# Recognizing a DUF222 Surface with a Minibinder

A surface that mixes exposed hydrocarbon, charged side chains and bare peptide backbone poses a problem of compensation. A partner must cover the nonpolar groups while offering hydrogen bonds to the polar groups it separates from water. Here that surface belongs to a DUF222 domain-containing protein from Acetobacteraceae, and the partner is an 86-residue minibinder.

Target sequence: MSLAKSASALGDFLTGARYDHSGLISALNEYLDRVRREHGLYGFADRAAAAGYGDIVMRWRTDHEAGPATEEMVRALFTPSDLDWFAEQTGLSARAVELILARQLPNVIYKRAHATTPH

Starting binder sequence: MRIKFLGVSPELERRVRREAREILEELERLLRERGLKANIVIKLLSRTRLPSGGSRYRFRARASFFRPSDEDNPIKSFELKFEIED

This is the structural model for those sequences.
């Protein structure tokens, strides 16, 4: 790709669609893959149950619209160290991490439950 | 624009910056034109020895782009991968 074409394409990308969260979604999947390796297929759900959110997290596996995630729920499901790790991995502010996680967590859980590729 | 490296030696960091100099300079100019800032995080994913005796380094870049006054609501947060070979 030529430099001029690259600059134009990059400019279009920067001004394009809002709410592109692929960087944090990628980091969240990396985190959940680690939880699965260390604690098994239901490791995150078990943590959610211990925090009082087991039912809703299990429901998201079949229905991502079963109920919204909230910032309070995000802070209960993820330790401060986890949230710092997300910020470090993505370059997002701590506040942006919380807001995007609340928005995206149901869909990520749903998609992982329906994935055909094991990890 | 701010670039942070995770798990990358200072020598390899300098090499990445050198090889990406033109792209990073163009990105900085585009960001200024649009009144935006970027935080970029580059992580070394793997190093593979080549038959030639050199190495192939694979990296993941995650970037957030935002207006300085509204860092908590980034315009974009995305990921891409790239390689450098000796």
């Amino acid at each position: 790709m030529s430099l001029a074409k690259s600059a134009s394409a990059l400019g279009d990308f920067l001004t394009g669609a809002r709410y592109d969260h692929s960087g944090l979604i990628s980091a969240l999947n990396e985190y959940l893959d680690r939880v699965r390796r260390e604690h098994g297929l239901y490791g995150f759900a078990d943590r959610a149950a211990a925090a009082g959110y087991g039912d809703i997290v299990m429901r998201w596996r079949t229905d991502h619209e079963a109920g919204p995630a909230t910032e309070e729920m995000v802070r209960a499901l993820f330790t401060p160290s986890d949230l710092d790790w997300f910020a470090e991995q993505t370059g997002l502010s701590a506040r942006a991490v919380e807001l995007i996680l609340a928005r995206q967590l149901p869909n990520v859980i749903y998609k992982r439950a329906h994935a055909t590729t094991p990890h | 624009m701010r670039i942070k490296f995770l798990g990358v030696s200072p020598e390899l960091e300098r090499r990445v910056r050198r090889e990406a100099r033109e792209i990073l300079e163009e990105l900085e100019r585009l960001l200024r034109e649009r009144g935006l800032k970027a935080n970029i995080v580059i992580k070394l994913l793997s190093r593979t020895r080549l038959p030639s005796g050199g190495s192939r380094y694979r990296f993941r870049a995650r970037a957030s782009f935002f207006r300085p006054s509204d860092e908590d609501n980034p315009i974009k947060s995305f990921e891409l991968k790239f390689e450098i070979e000796d």

All structures and binding effects described here are computed, and none is measured. Each candidate is made from the incumbent, the best design so far, and compared with it.

## The sheet and the target's polar face

The first candidate combines E71->H in a binder loop with S77->K in strand 4. It probably binds far less strongly. In the incumbent, binder E71 rests against target S93, and binder S77 forms backbone hydrogen bonds with target S22 and G23. Lysine may suit this close approach poorly, but the candidate has no reliable bound structure to confirm it.

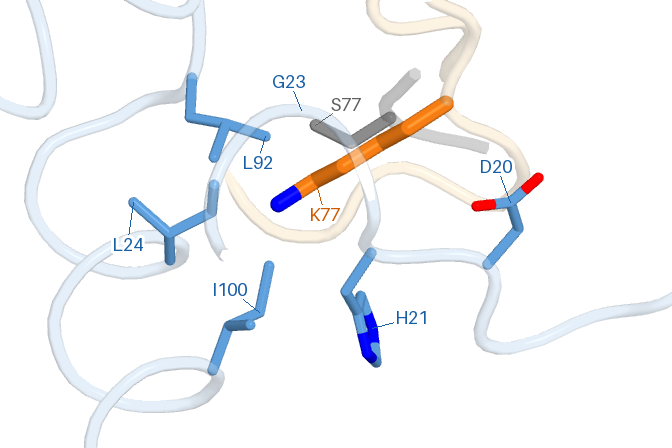
S77->K overlaid on the incumbent's pose near target D20, H21, G23 and L92, with the old side chain gray, the new one orange and target residues blue. Here and below, any dashes link polar atoms that lie close in one sampled model; the text counts only contacts that most of the models share.

K43->R in binder strand 2, with R62->E in strand 3, is predicted to weaken binding greatly. Both original residues form salt bridges with target E30, and binder R62 also hydrogen-bonds to target G23, S26 and Q89. The new contacts are uncertain, but placing one carboxylate opposite another plausibly turns attraction into repulsion.

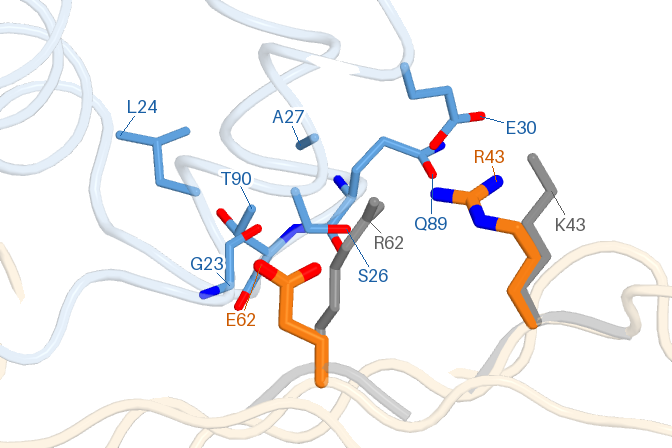
R62->E and K43->R overlaid on the incumbent's pose near target S26, E30 and Q89.

For R58->F in strand 3 and E83->Y in strand 4, the computed verdict is neutral. Neither original residue touches the target consistently, nor does the phenylalanine. The tyrosine lies against target M1 and S2 and pairs with the M1 backbone, but a chain end may be too mobile to offer much. The incumbent stays.

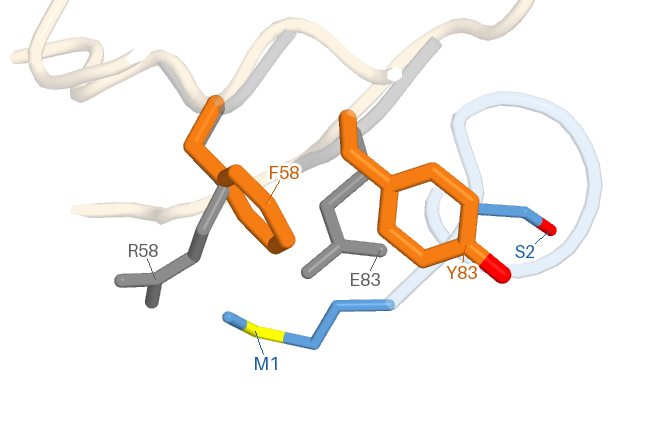
E83->Y and R58->F with target M1 and S2, the old binder overlaid on the new pose.

## The helix and the interface margins

L30->E with R34->E, both in the binder's helix, sharply weakens predicted binding. Binder L30 originally covers target L14, while binder R34 has no lasting contact. The candidate cannot be placed with confidence. Added negative charge may be unwelcome beside a nonpolar stretch that also carries target D12.

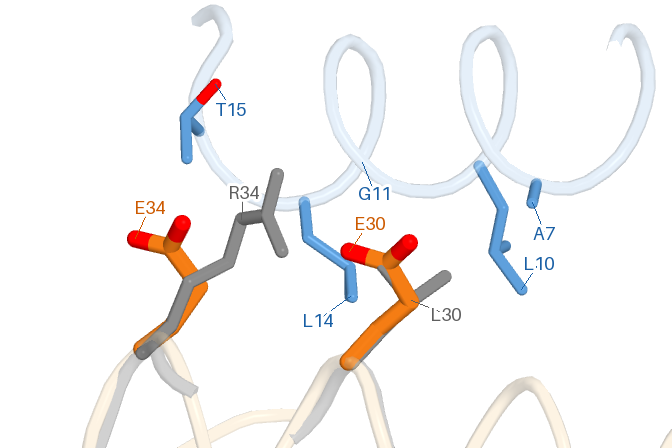
L30->E and R34->E overlaid on the incumbent's pose near target L10, G11 and L14.

With L6->S in strand 1 and N73->M in a loop, the binder's hold is expected to loosen. Serine gives up the leucine's packing against target E88 and Q89, probably for lack of reach, and methionine only grazes target L99, as asparagine does. Binder R62 also loses its bond to target G23, and binder E71 leaves target S93.

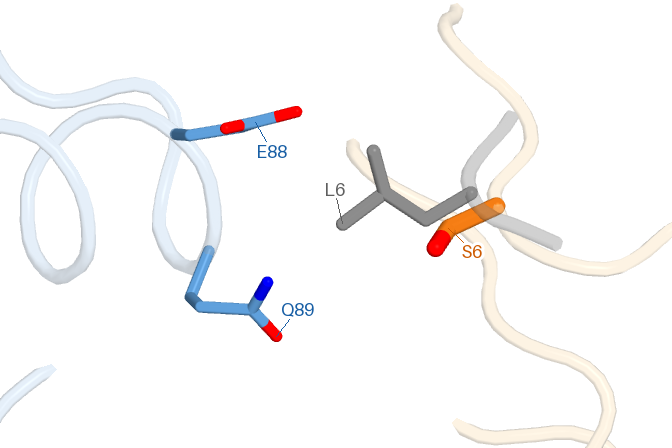
L6->S beside target E88 and Q89.

For the candidate carrying K4->G in strand 1 and S77->D, modelled binding strength shrinks greatly. Binder K4 only brushes target E88, whereas binder S77 sits against the target backbone. No dependable complex emerges. Burying aspartate could be costly, and glycine could destabilize the strand.

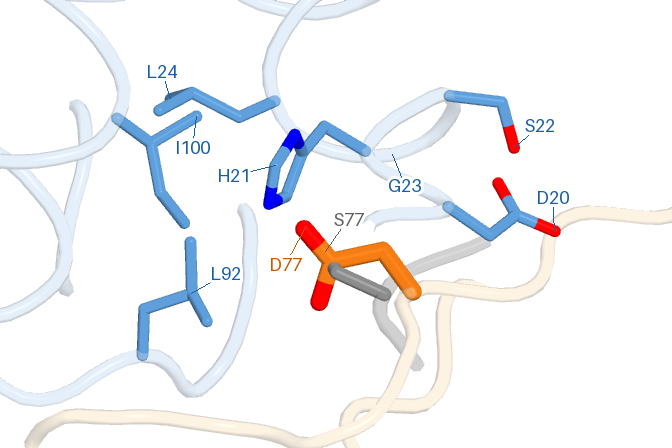
S77->D overlaid on the incumbent's pose near target D20, H21, S22 and G23.

The L6->E and S77->K candidate probably binds much less strongly. It alters both the packing against target E88 and Q89 and the residue that pairs with target S22 and G23, and its bound position is unresolved. Repulsion from target E88 may add to the cost of lysine at binder position 77.

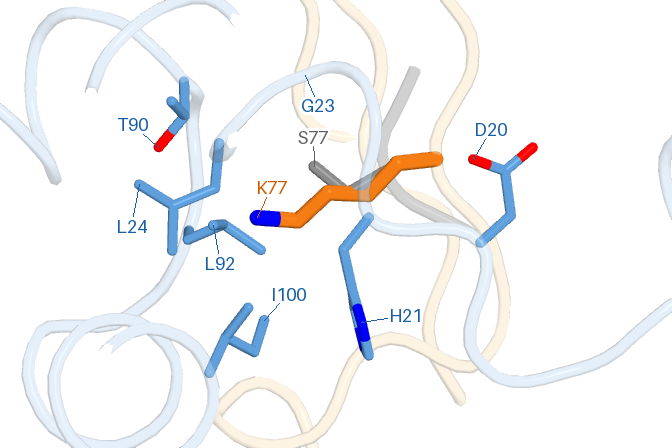
S77->K overlaid on the incumbent's pose near target H21, L24, T90 and L92.

K4->Y, with D72->N in a binder loop, is predicted to weaken binding severely. Asparagine keeps the aspartate's hydrogen bond to target S93 and its packing against R95, although any attraction between charges would vanish. Tyrosine finds no regular partner. Binder R62 loses its bond to target G23, while new packing appears at target A7 and L10. These modest shifts do not explain so large a decline.

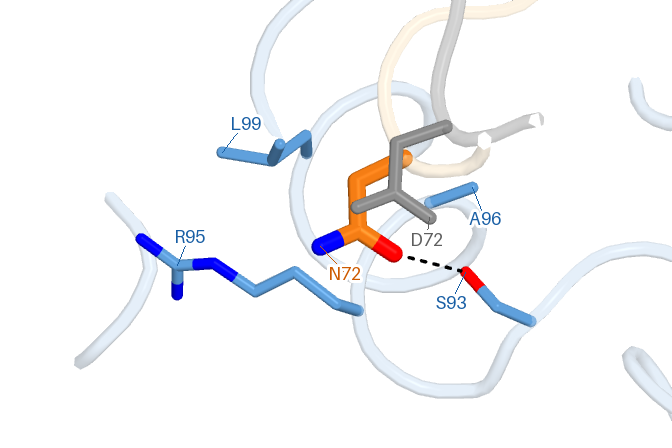
D72->N beside target S93, R95, A96 and L99.

## Strand 4 and its surroundings

For L30->M in the helix and E79->I in strand 4, the computed verdict is strongly unfavorable. The original residues touch target L14 and hydrogen-bond to target S26, respectively. An isoleucine side chain cannot make that bond, though without a trustworthy pose the cause remains open. The starting design is still the incumbent.

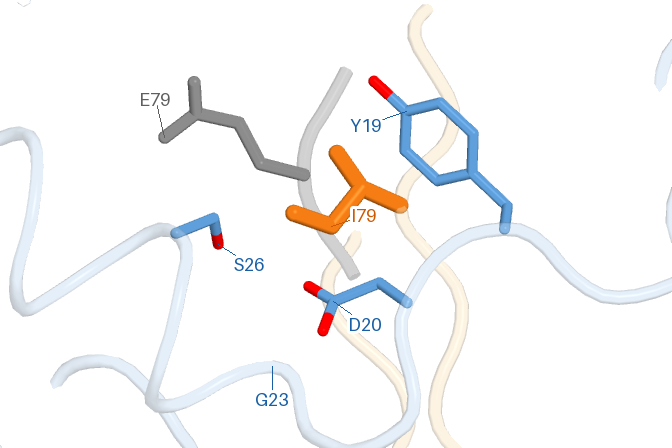
E79->I beside target Y19, D20, G23 and S26.

F78->T with K81->L, both in strand 4, improves predicted binding. Phenylalanine leans on target F13, whereas threonine hydrogen-bonds to target D20 and S22, suggesting that a small hydroxyl-bearing residue suits this polar edge. The leucine only skims target S6, which the lysine does not engage. Binder I23, S77 and L80 gain packing against target A7, L92 and L10, respectively, although S77 loses a bond to target S22. Both replacements are carried forward.

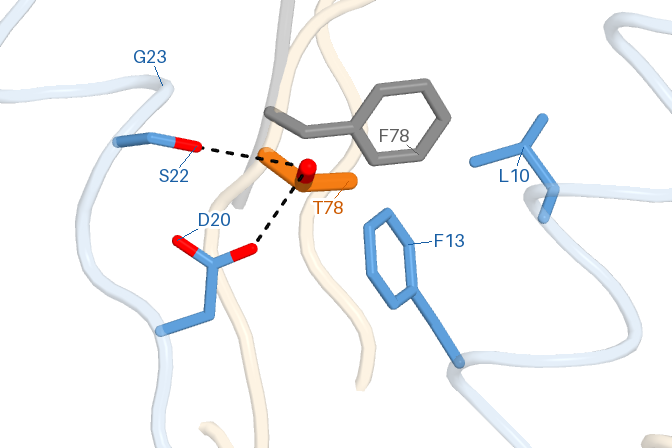
F78->T beside target L10, F13, D20 and S22.

With L6->R and R62->E present, the binder's hold is expected to loosen drastically. The replacements remove the leucine beside target E88 and the arginine linking target S26, E30 and Q89, and no credible pose remains. The recurrence of this result with R62->E supports, without isolating, repulsion from target E30.

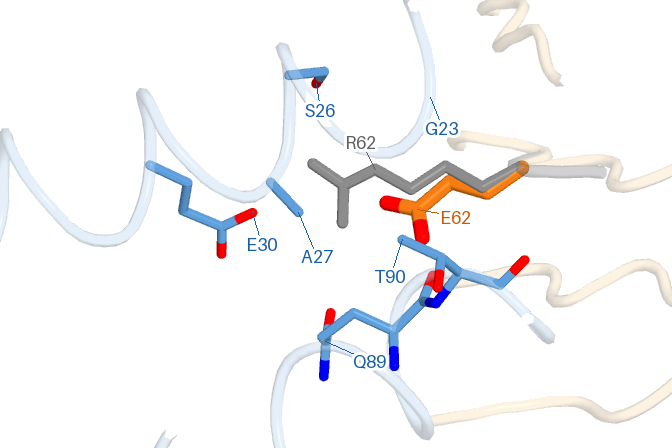
R62->E overlaid on the incumbent's pose near target S26, E30 and Q89.

For S64->A in strand 3 with S77->G, modelled binding strength persists. Alanine loses the hydrogen bond to target G91 but still touches target L92. Glycine gives up contacts with target L24 and L92 yet retains backbone pairing with D20, S22 and G23, so neither serine hydroxyl seems essential. Binder F65 gains contact with target F13, and binder R62 loses its bond to target Q89. Neither replacement is kept.

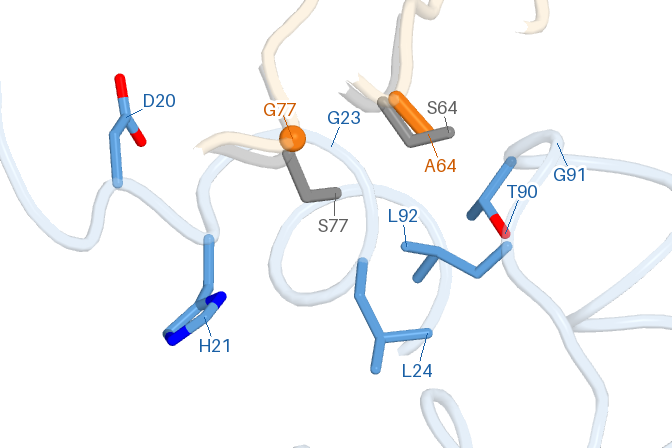
S77->G and S64->A beside target D20, G23, G91 and L92.

L30->K in the binder's helix, with L80->M in strand 4, is predicted to strengthen binding. Binder position 30 is by now peripheral: leucine brushes target G11 and L14, and lysine only G11. Methionine covers target S6 and L10 as its predecessor does. A hydrogen bond appears between binder K43 and target Q89, but the local contacts do little to explain the gain. This candidate becomes the incumbent.

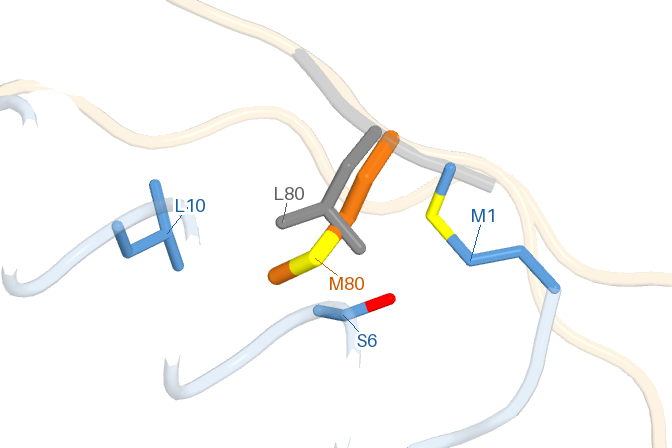
L80->M beside target M1, S6 and L10.

For the strand 4 neighbors T78->L and E79->Y, the computed verdict is unfavorable. Their hydrogen bonds to target S22 and S26 give way to packing, leucine against target F13 and D20, and tyrosine against S22, G23 and S26. Binder K43 also loses its bond to target Q89. Covering these serines appears to be worth less than bonding to them.

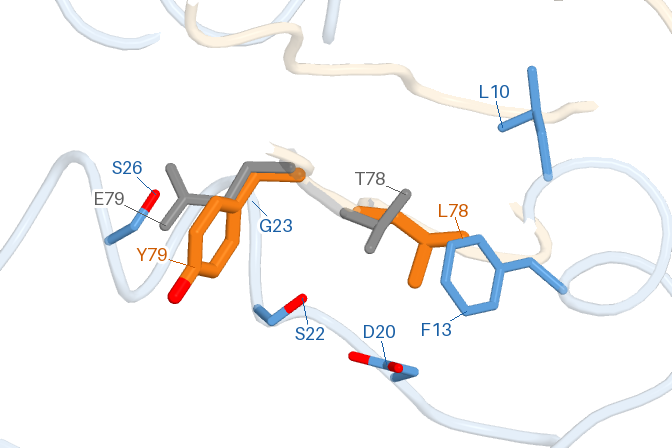
T78->L and E79->Y beside target F13, D20, S22 and S26.

## Contacts across the sheet and helix

L6->Y with N73->W greatly weakens predicted binding. Tyrosine hydrogen-bonds to target E88 but loses the leucine's contact with target Q89, while tryptophan sits more fully against target L99. Binder K4, K43 and R62 lose polar links to target E88, Q89 and G23, respectively. The larger rings may disturb more than they contribute.

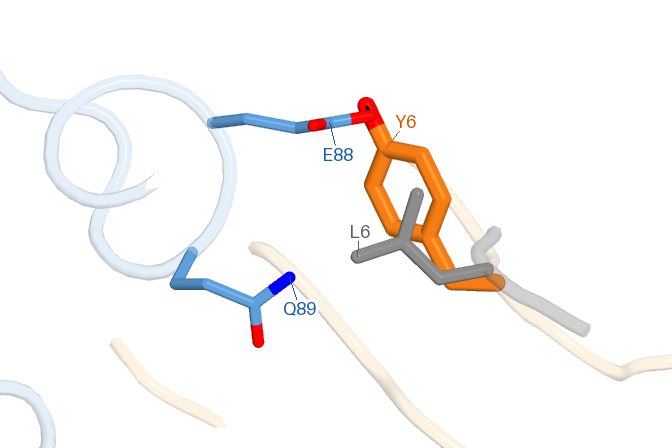
L6->Y beside target E88 and Q89.

With T78->M and the reversion L81->K, the binder's hold is expected to slacken. Methionine trades the hydrogen bond to target S22 for packing against target L10 and F13, and binder position 81 remains marginal. Bonds from binder K43 to target Q89 and from binder S64 to target G91 also disappear. The threonine hydroxyl again seems useful, although the lysine may share responsibility.

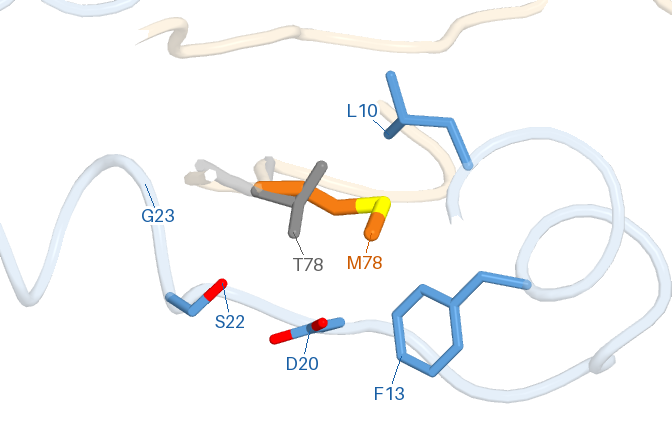
T78->M beside target L10, F13, D20 and S22.

For the helix replacements I23->A and E26->K, modelled binding strength grows. Isoleucine touches target A4 and A7, whereas alanine meets S8 and L10, perhaps letting the helices settle closer. The glutamate has no consistent partner, but lysine lies against target G11 and forms a salt bridge with D12. Binder L24 now reaches target L10, and binder E83 pairs with the backbone of target K5. Although hydrogen bonds to target G91 and F13 are lost, both replacements enter the incumbent.

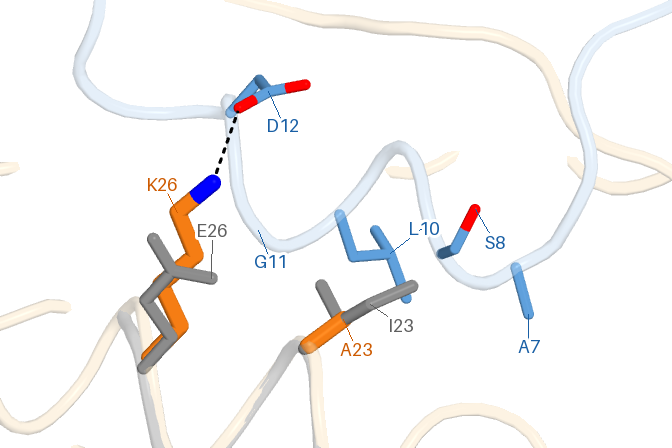
I23->A and E26->K near target A7, S8, L10 and D12, the old binder overlaid on the new pose.

The candidate with E19->M in the helix and S77->H probably binds about as strongly as the incumbent. Binder position 19 scarcely reaches target A7 in either form. Histidine still pairs with the target backbone, now at H21 and S22, and adds packing that includes target L24 and T90. Possibly offsetting this, binder R62 loses its bond to target Q89, and binder P74 leaves target L92 and A96. The incumbent is retained.

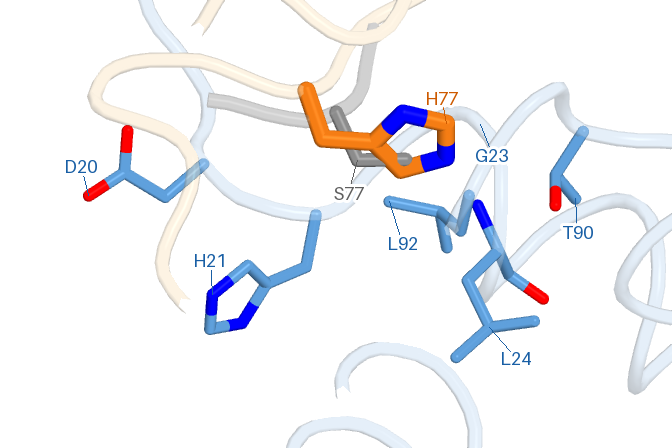
S77->H beside target H21, G23, L24, T90 and L92.

## The interface as a whole

The best design carries I23->A, E26->K, L30->K, F78->T, L80->M and K81->L. Its interface is modelled with confidence, and it is predicted to bind far better than the starting design.

Final binder sequence: MRIKFLGVSPELERRVRREAREALEKLERKLRERGLKANIVIKLLSRTRLPSGGSRYRFRARASFFRPSDEDNPIKSTEMLFEIED

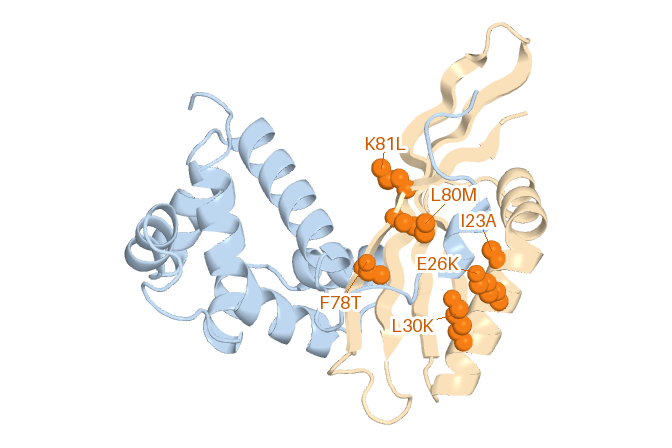
The final complex, with the target pale blue, the binder pale orange and the side chains that differ from the start as orange spheres.

Because the replacements come in pairs, preferences at single positions are inferences. The predictions favor positive charge at binder K43, R60 and R62, facing target E30, and at binder K26, facing target D12. Along strand 4 they favor an uncharged residue at position 77 to pair with the target backbone, where serine, glycine and histidine all serve. They also favor hydrogen-bonding side chains at binder T78 and E79 for target D20, S22 and S26.

Around target L10, F13 and L14, the favored surface is largely nonpolar, with a small binder A23 alongside L24, L27, F65, M80 and F82. Leucine remains the preferred residue at binder position 6, and aspartate at 72. The predictions argue against acids at binder position 62 or at 30 and 34 together, against charge at 77, and against hydrophobic bulk at 78 and 79 that sacrifices hydrogen bonds.